# Mutating a minibinder against an archaeal oxidoreductase

The target is an NAD(P)-dependent oxidoreductase from Candidatus Bathyarchaeota archaeon.

Target sequence: MTKLGILGLGKMGSAFALNLLLKGHEVHVYNRSKERLRELVAKGAIAHPSPYELGKSVDVVVTSLTDQDVVEIIVMGKDGALHGMKRGALWIEMSTIDPDASHQASKQRSQGSIGLMPQS

Starting binder, the first reference: MRIRVQGPDGVVELNVFKDEDGNVHIVDTTDPENPVILEILTKEDLKYNYEDDEGMPEAMKEIIGIVIAYFQ

The predicted pose of the binder on its target:
């Protein structure tokens, strides 16, 4: 059973967490403000004290934050989730902003690919 | 919706969208000049969770689960 971590409980992050909980997934959450954590914990989410601790506990980390500086701090900062993540774990960054930023996205093409191919 | 997946073998960018018929497309757009369709999920697929797809890696199953949650 895959353990899913949601970093940041804004409107989209909270909706993802709730939907995943309703479908029976094991959902781990972190948010800087503890007020949004209470509702999700009441519905079965597992709260963590830091992004690092969340990263240690899950197989997939999901971010859906509107501020890229916040994403970098929460994921790559001193206590960031990346430093706790297991070998082979995934970071999924979701954004509804700027699908037409193709000019910048094409400049990042050289970063390579991940292991999404079937294992045969 | 843009999904950037960072894993041990590098970074992949996916474009996920719903068409006029309600089908959800997952397209690898890491190379925007050569998009690759990874999956098309029908309304029936969104209604039921994927199970036991022999050719589907574990990471892809998790991405599909998140997509289903987002579009439900």
């Amino acid at each position: 059973m895959t353990k899913l971590g949601i970093l940041g409980l804004g409107k989209m992050g909270s909706a993802f967490a709730l939907n995943l909980l309703l479908k029976g997934h094991e959902v781990h959450v972190y948010n800087r403000s503890k007020e949004r954590l209470r509702e999700l914990v009441a519905k079965g989410a597992i709260a963590h004290p830091s992004p690092y601790e969340l990263g240690k506990s899950v197989d997939v980390v999901v971010t859906s934050l509107t501020d890229q500086d916040v994403v970098e701090i929460i994921v790559m900062g001193k206590d960031g989730a990346l430093h706790g993540m297991k070998r082979g774990a995934l970071w999924i960054e979701m954004s509804t902003i700027d699908p037409d930023a193709s000019h910048q996205a094409s400049k990042q093409r050289s970063q390579g690919s991940i292991g999404l191919m079937p294992q045969s | 919706m843009r999904i950037r997946v960072q894993g041990p073998d590098g970074v992949v960018e996916l474009n996920v969208f719903k068409d006029e018929d309600g089908n959800v497309h997952i397209v690898d757009t890491t190379d925007p000049e050569n998009p690759v369709i990874l999956e098309i999920l029908t309304k029936e697929d969104l209604k039921y969770n994927y199970e036991d797809d022999e050719g589907m890696p574990e990471a892809m199953k998790e991405i599909i689960g998140i997509v289903i949650a987002y579009f439900q």

None of these binders has been made or tested, and all structures and binding effects are predictions.

## V to Y at position 5, A to N at position 69

Problem: How does the binder fare with larger side chains in its first strand and second helix?

Solution: The mutant is a poorer predicted binder. In the reference, V5 rests against target L90 and I92, and binder A69 against target N19 and L20. The mutant cannot be placed reliably, so crowding at either site is only a possible cause.

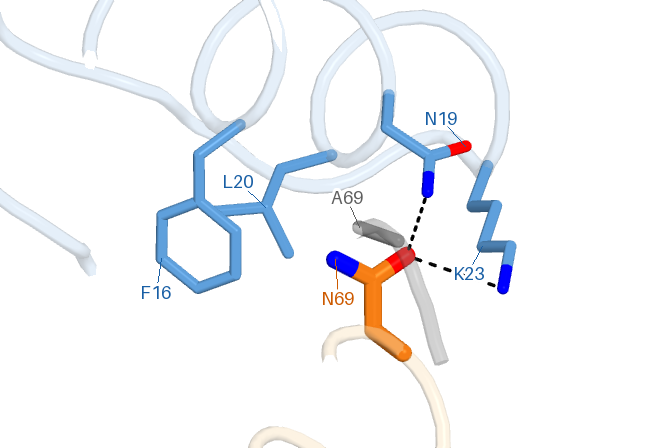
A to N at position 69, with the old side chain gray, the new one orange, and target F16, N19, L20 and K23 blue. Only one of the repeated predictions is pictured each time, with dashes for its possible hydrogen bonds; a bond that most other predictions lack is treated as absent in the text.

## R to L at position 4, A to S at position 69

Problem: What if the first strand loses a charge and the second helix gains a hydroxyl?

Solution: Predicted affinity is lower. Binder R4 holds target E93 through both a backbone hydrogen bond and a salt bridge. Leucine cannot form that bridge, which may matter, but the mutant has no dependable pose and the serine could share the blame.

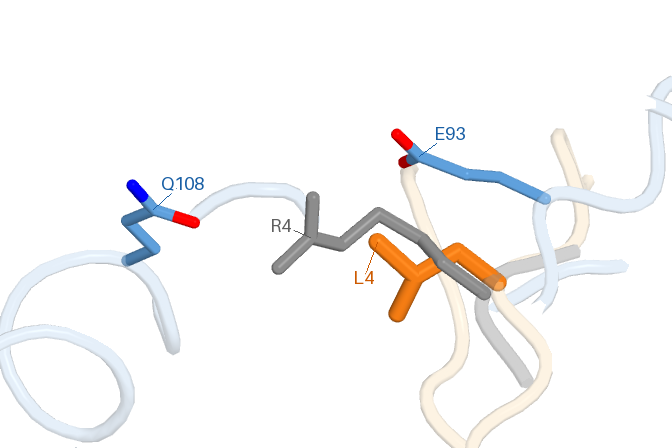
R to L at position 4, overlaid on the earlier pose, with target E93 and Q108.

## Q to T at position 6

Problem: What does a shorter, branched side chain do in the first strand?

Solution: The predicted effect is positive, and this mutant becomes the reference. Both residues lie against target W91 and hydrogen-bond to its backbone. Threonine favors strands, so it may steady that pairing. Elsewhere, binder Q72 gains contact with target N19.

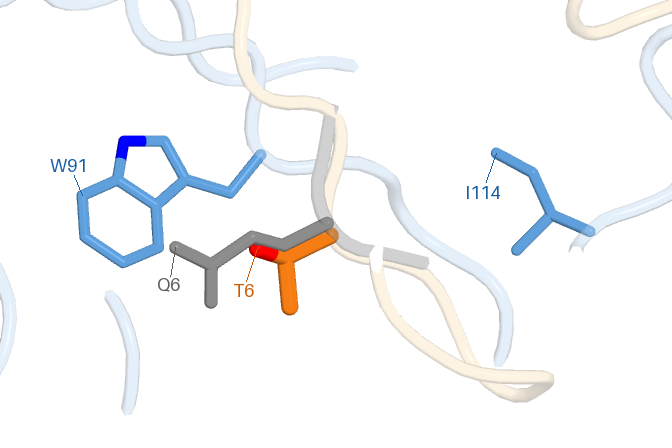
Q to T at position 6, with target W91 and I114.

## G to R at position 7, Y to I at position 70

Problem: What comes of a charged loop residue together with a smaller helix residue?

Solution: The pair is predicted to destabilize the complex. Binder R7 reaches target L90, while binder I70 keeps the tyrosine's contacts with target F16 and M94 but loses M12 and T96. The binder shifts, pulling its A69 off target F16 and L20. Either mutation could be responsible.

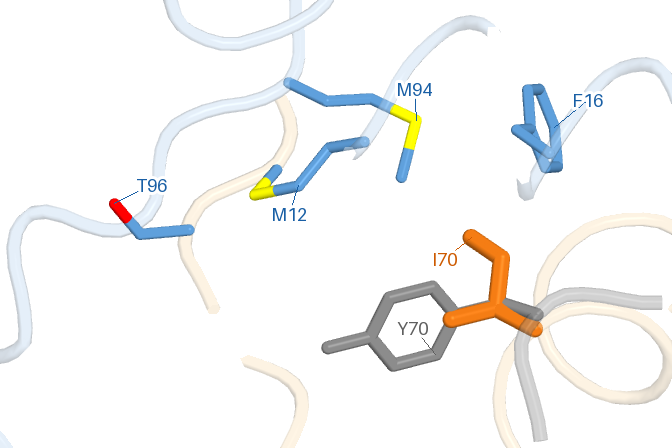
Y to I at position 70, with target M12, F16, M94 and T96.

## D to E at position 9, V to G at position 12

Problem: What happens when a loop acid lengthens and the second strand loses a side chain?

Solution: The predicted effect is negative. Neither acid engages the target steadily, but glycine gives up the contact of binder V12 with target I114. Glycine also tends to loosen strands, a possible reason why the pose moves.

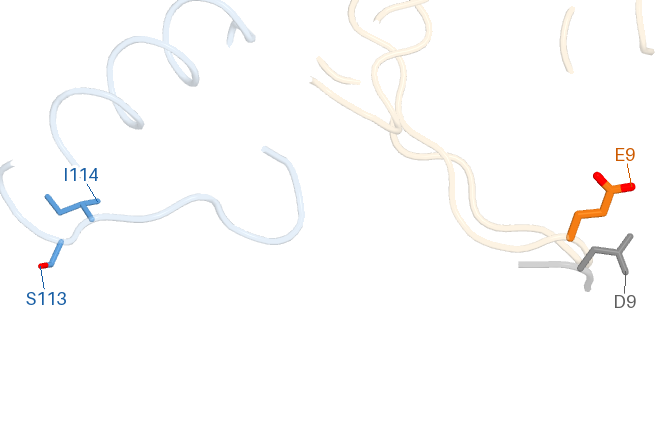
D to E at position 9, with target S113 and I114.

## A to I at position 69

Problem: How does extra hydrophobic bulk fare late in the second helix?

Solution: Predicted affinity is about the same, so the reference stays. Isoleucine touches target F16, N19 and L20 as alanine does, but the backbone hydrogen bond to N19 disappears. Binder I66 gains target V62 while binder Q72 loses target N19, so the changes may cancel.

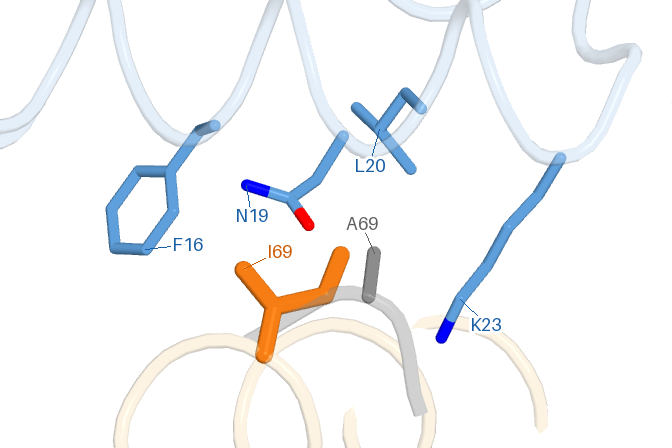
A to I at position 69, with target F16, N19, L20 and K23.

## I to L at position 3, I to V at position 66

Problem: What follows from reshaping one isoleucine in the first strand and shortening another in the second helix?

Solution: This mutant is a better predicted binder and replaces the reference. Binder L3 settles against target I92 and M94, which isoleucine only grazes. Binder V66 keeps target F16 and I92 but releases M94. In the adjusted pose, binder L46 gains a backbone hydrogen bond to target K23, though binder E62 loses its bond to target T2. The two mutations may fit the hydrophobic surface better together.

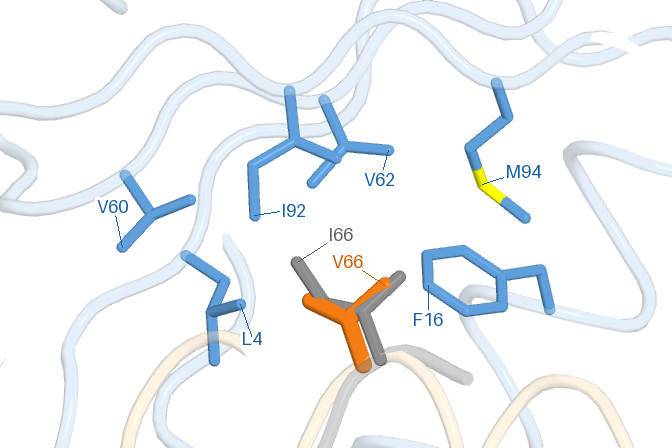
I to V at position 66, with target F16, V62, I92 and M94.

## A to V at position 59, Q to N at position 72

Problem: What if a second-helix residue grows and the last residue shortens?

Solution: Predicted affinity is lower. Binder position 59 touches target L90 either way. Binder N72 keeps target K23 but no longer reaches N19, against which binder A69 also stops packing. A looser hold on this target helix may be the cost.

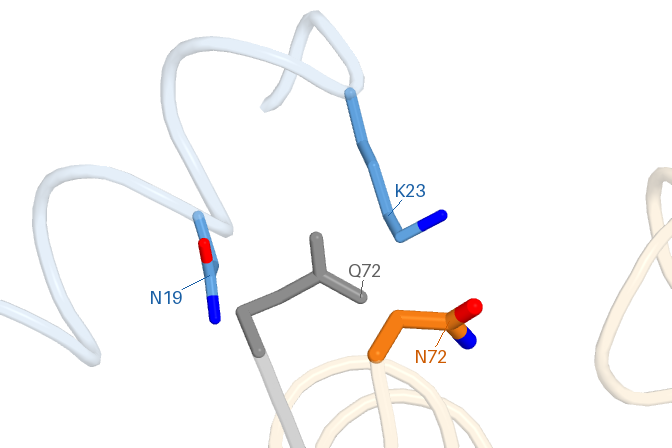
Q to N at position 72, with target N19 and K23.

## L to Y at position 46, V to Y at position 66

Problem: How does the binder respond to a new tyrosine in both its first and second helices?

Solution: It becomes a poorer predicted binder. The hydrogen bond from binder L46 to target K23 is gone, as is the packing of binder V66 against target F16 and I92. The binder sits differently, with neither tyrosine steadily engaged. A ring may be too large for position 66.

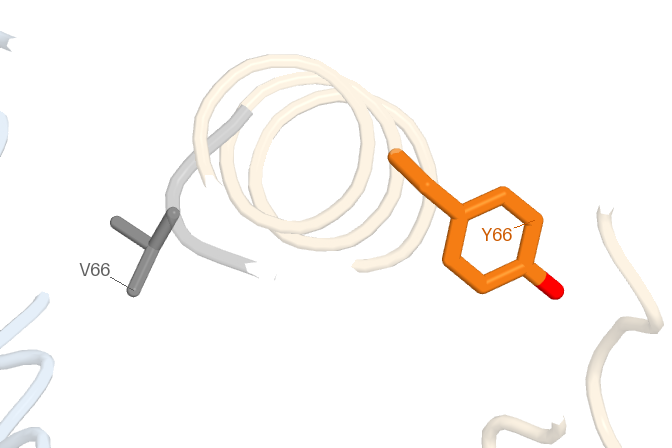
V to Y at position 66, with the old binder overlaid on the new pose and no target residue near enough to draw.

## N to D at position 15, E to K at position 33

Problem: What is the effect of adding an acid to the second strand and reversing a loop charge?

Solution: The mutations are predicted to stabilize the complex, and both carry forward. Neither original residue contacts the target steadily, nor does binder K33. Binder D15 comes near target D98, where like charges should repel. The pose shifts, but the contacts do not explain the gain.

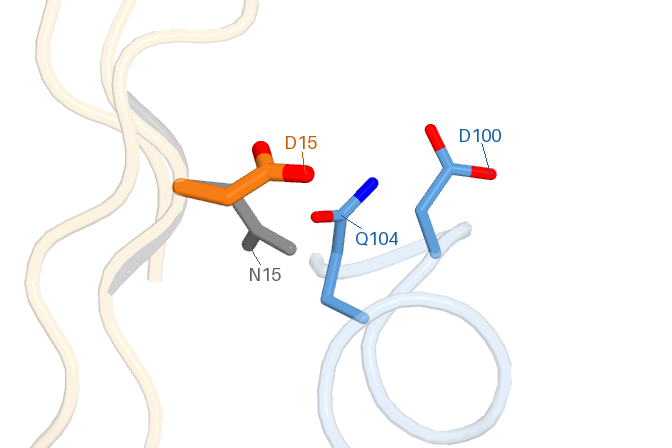
N to D at position 15, with the old binder overlaid on the new pose beside target D100 and Q104.

## V to L at position 5, F to N at position 17

Problem: What if a first-strand side chain lengthens and a second-strand ring becomes an amide?

Solution: Predicted affinity is far lower. Binder V5 spans target L90 and I92, whereas leucine keeps only I92. Binder F17 merely brushes target D98, so replacing it may instead harm the binder's own fold. The two effects cannot be separated.

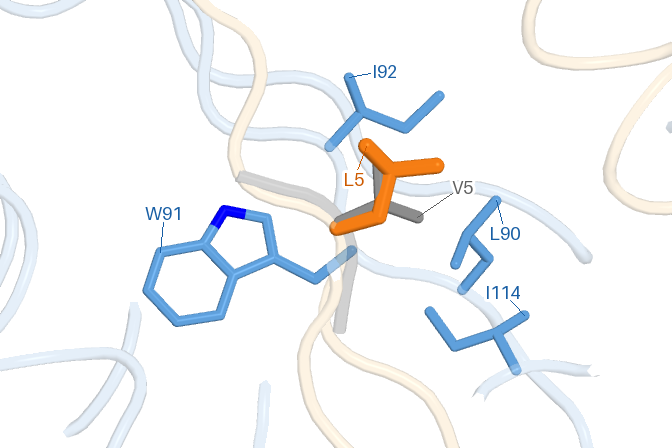
V to L at position 5, with the old binder overlaid on the new pose beside target L90, W91, I92 and I114.

## A to P at position 59, E to A at position 62

Problem: How does the second helix take a proline and the loss of an acid?

Solution: The predicted effect is roughly neutral, and neither mutation is kept. Proline preserves the contact with target L90. Binder A62 gives up glutamate's packing against target T2 and V60 but also removes a charge near target D59, perhaps an even trade.

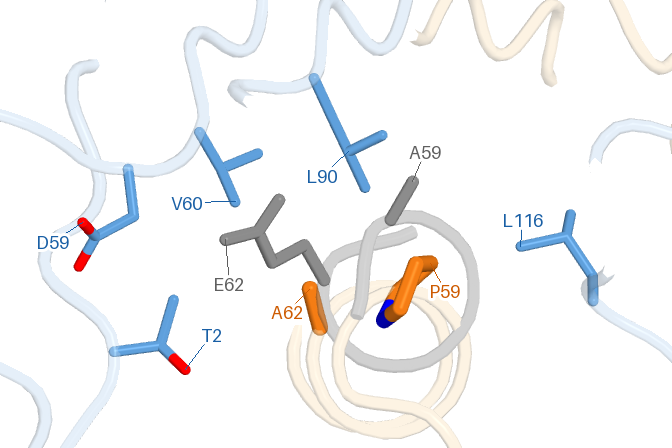
E to A at position 62 and A to P at position 59, with target T2, D59, V60 and L90.

## I to V at position 37, E to M at position 39

Problem: What do a smaller side chain and one less charge do in the fourth strand?

Solution: They make a poorer predicted binder. Binder I37 skims target K107 and Q108, while valine rests on target S106. Binder position 39 has no lasting contact in either form. Nothing here clearly accounts for the decline.

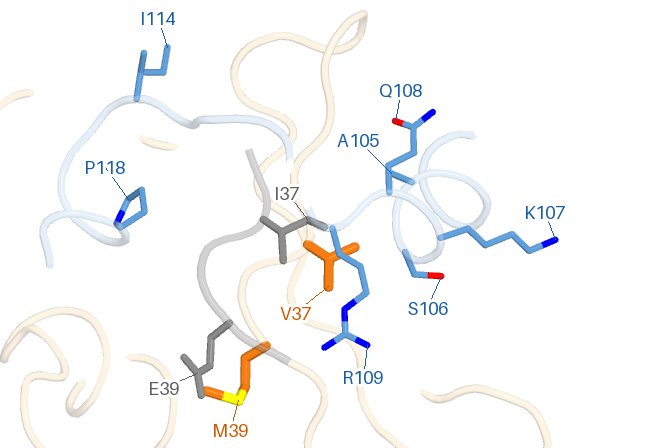
I to V at position 37 and E to M at position 39, with target S106, K107 and Q108.

## E to D at position 62

Problem: What happens when this helix acid is shortened by one carbon?

Solution: The mutation is predicted to destabilize the complex. Aspartate loses glutamate's contacts with target T2 and V60, and the binder moves, taking its V66 and A69 off target F16. Since alanine is tolerated here alongside binder P59, length alone is an unlikely cause. Aspartate's weak preference for helices may contribute.

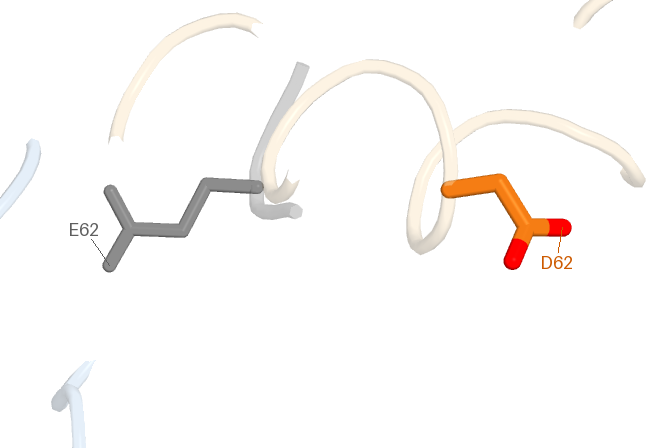
E to D at position 62, with the old binder overlaid on the new pose and no target residue in drawing range.

## I to Q at position 40, E to L at position 62

Problem: What if a fourth-strand residue turns polar and the helix acid turns hydrophobic?

Solution: The predicted effect is negative. Binder L62 keeps target T2 and V60 and adds L90, while binder position 40 has no steady partner before or after. Binder A69 stops packing against target N19, but the contacts offer no clear explanation.

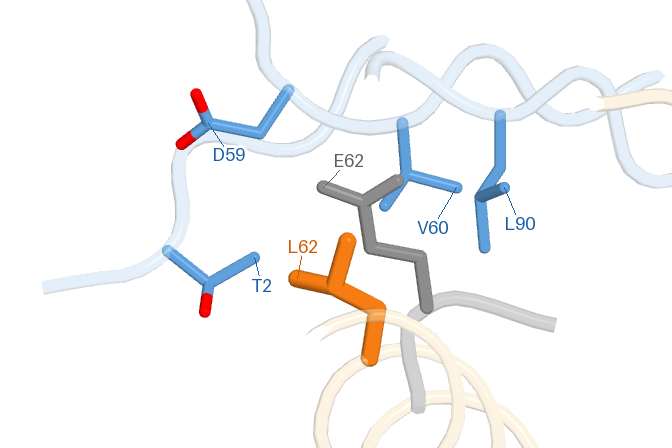
E to L at position 62, with target T2, D59, V60 and L90.

## G to L at position 65, Y to A at position 70

Problem: What comes of adding bulk at one point of the second helix and removing it at another?

Solution: Predicted affinity is higher, making this the reference. Binder G65 hardly meets the target, whereas leucine reaches target T2 and H25. Binder A70 keeps target F16 but lets go of M94, and binder V66 picks up target I92. Both new residues favor helices, which may help alongside the added packing.

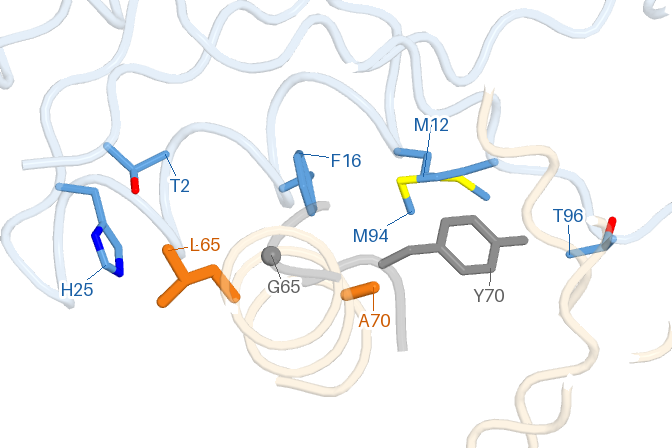
G to L at position 65 and Y to A at position 70, with target T2, F16, H25 and M94.

## T to V at position 29, A to G at position 69

Problem: How does the binder fare without a loop hydroxyl and a helix methyl group?

Solution: It is a poorer predicted binder. Binder position 29 has no steady contact either way, but glycine loses alanine's hold on target F16, N19 and L20. Binder L46, A59 and Q72 also lose contacts as the pose moves. Glycine plausibly both removes packing and loosens the helix.

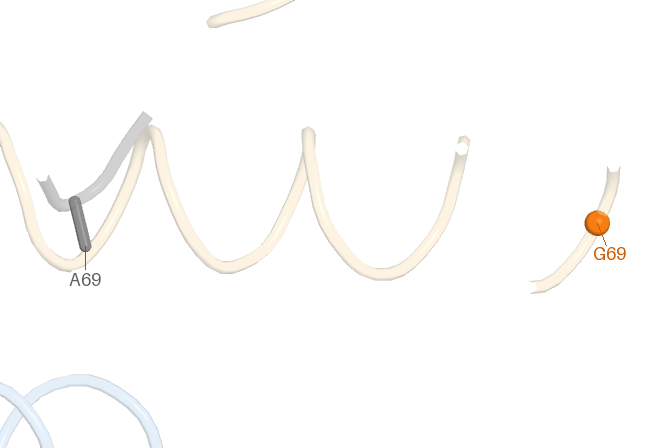
A to G at position 69, with the old binder overlaid on the new pose and no target residue close enough to show.

## The final design and what the target wants

The best design is the reference that adds L65 and A70 to the earlier L3, T6, D15, K33 and V66. It is a far better predicted binder than the start, and its interface is modelled with confidence.

Final sequence: MRLRVTGPDGVVELDVFKDEDGNVHIVDTTDPKNPVILEILTKEDLKYNYEDDEGMPEAMKEIILVVIAAFQ

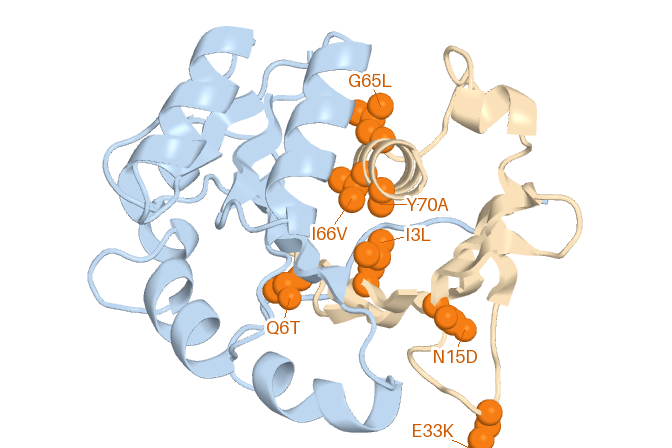
The final complex, with the target pale blue, the binder pale orange and side chains that differ from the start as orange spheres.

The predictions favor a binder strand whose positions 2, 4 and 6 pair with the backbone of target S95, E93 and W91. Along it, they favor leucine at 3 and valine at 5 to cover target L90, I92 and M94, arginine at 4 for the salt bridge, and threonine at 6. Only the threonine's benefit is isolated by a single mutation.

In the binder's second helix, they favor leucine at 65 against target T2 and H25, with compact hydrophobic residues at 66, 69 and 70 around target F16. Binder position 69 also accepts isoleucine, and position 62 suits glutamate better than aspartate.

The predictions disfavor mutants with larger residues at binder position 5, tyrosine at 66, glycine at 12, or glycine or a polar residue at 69, although each of these warnings rests on paired mutations.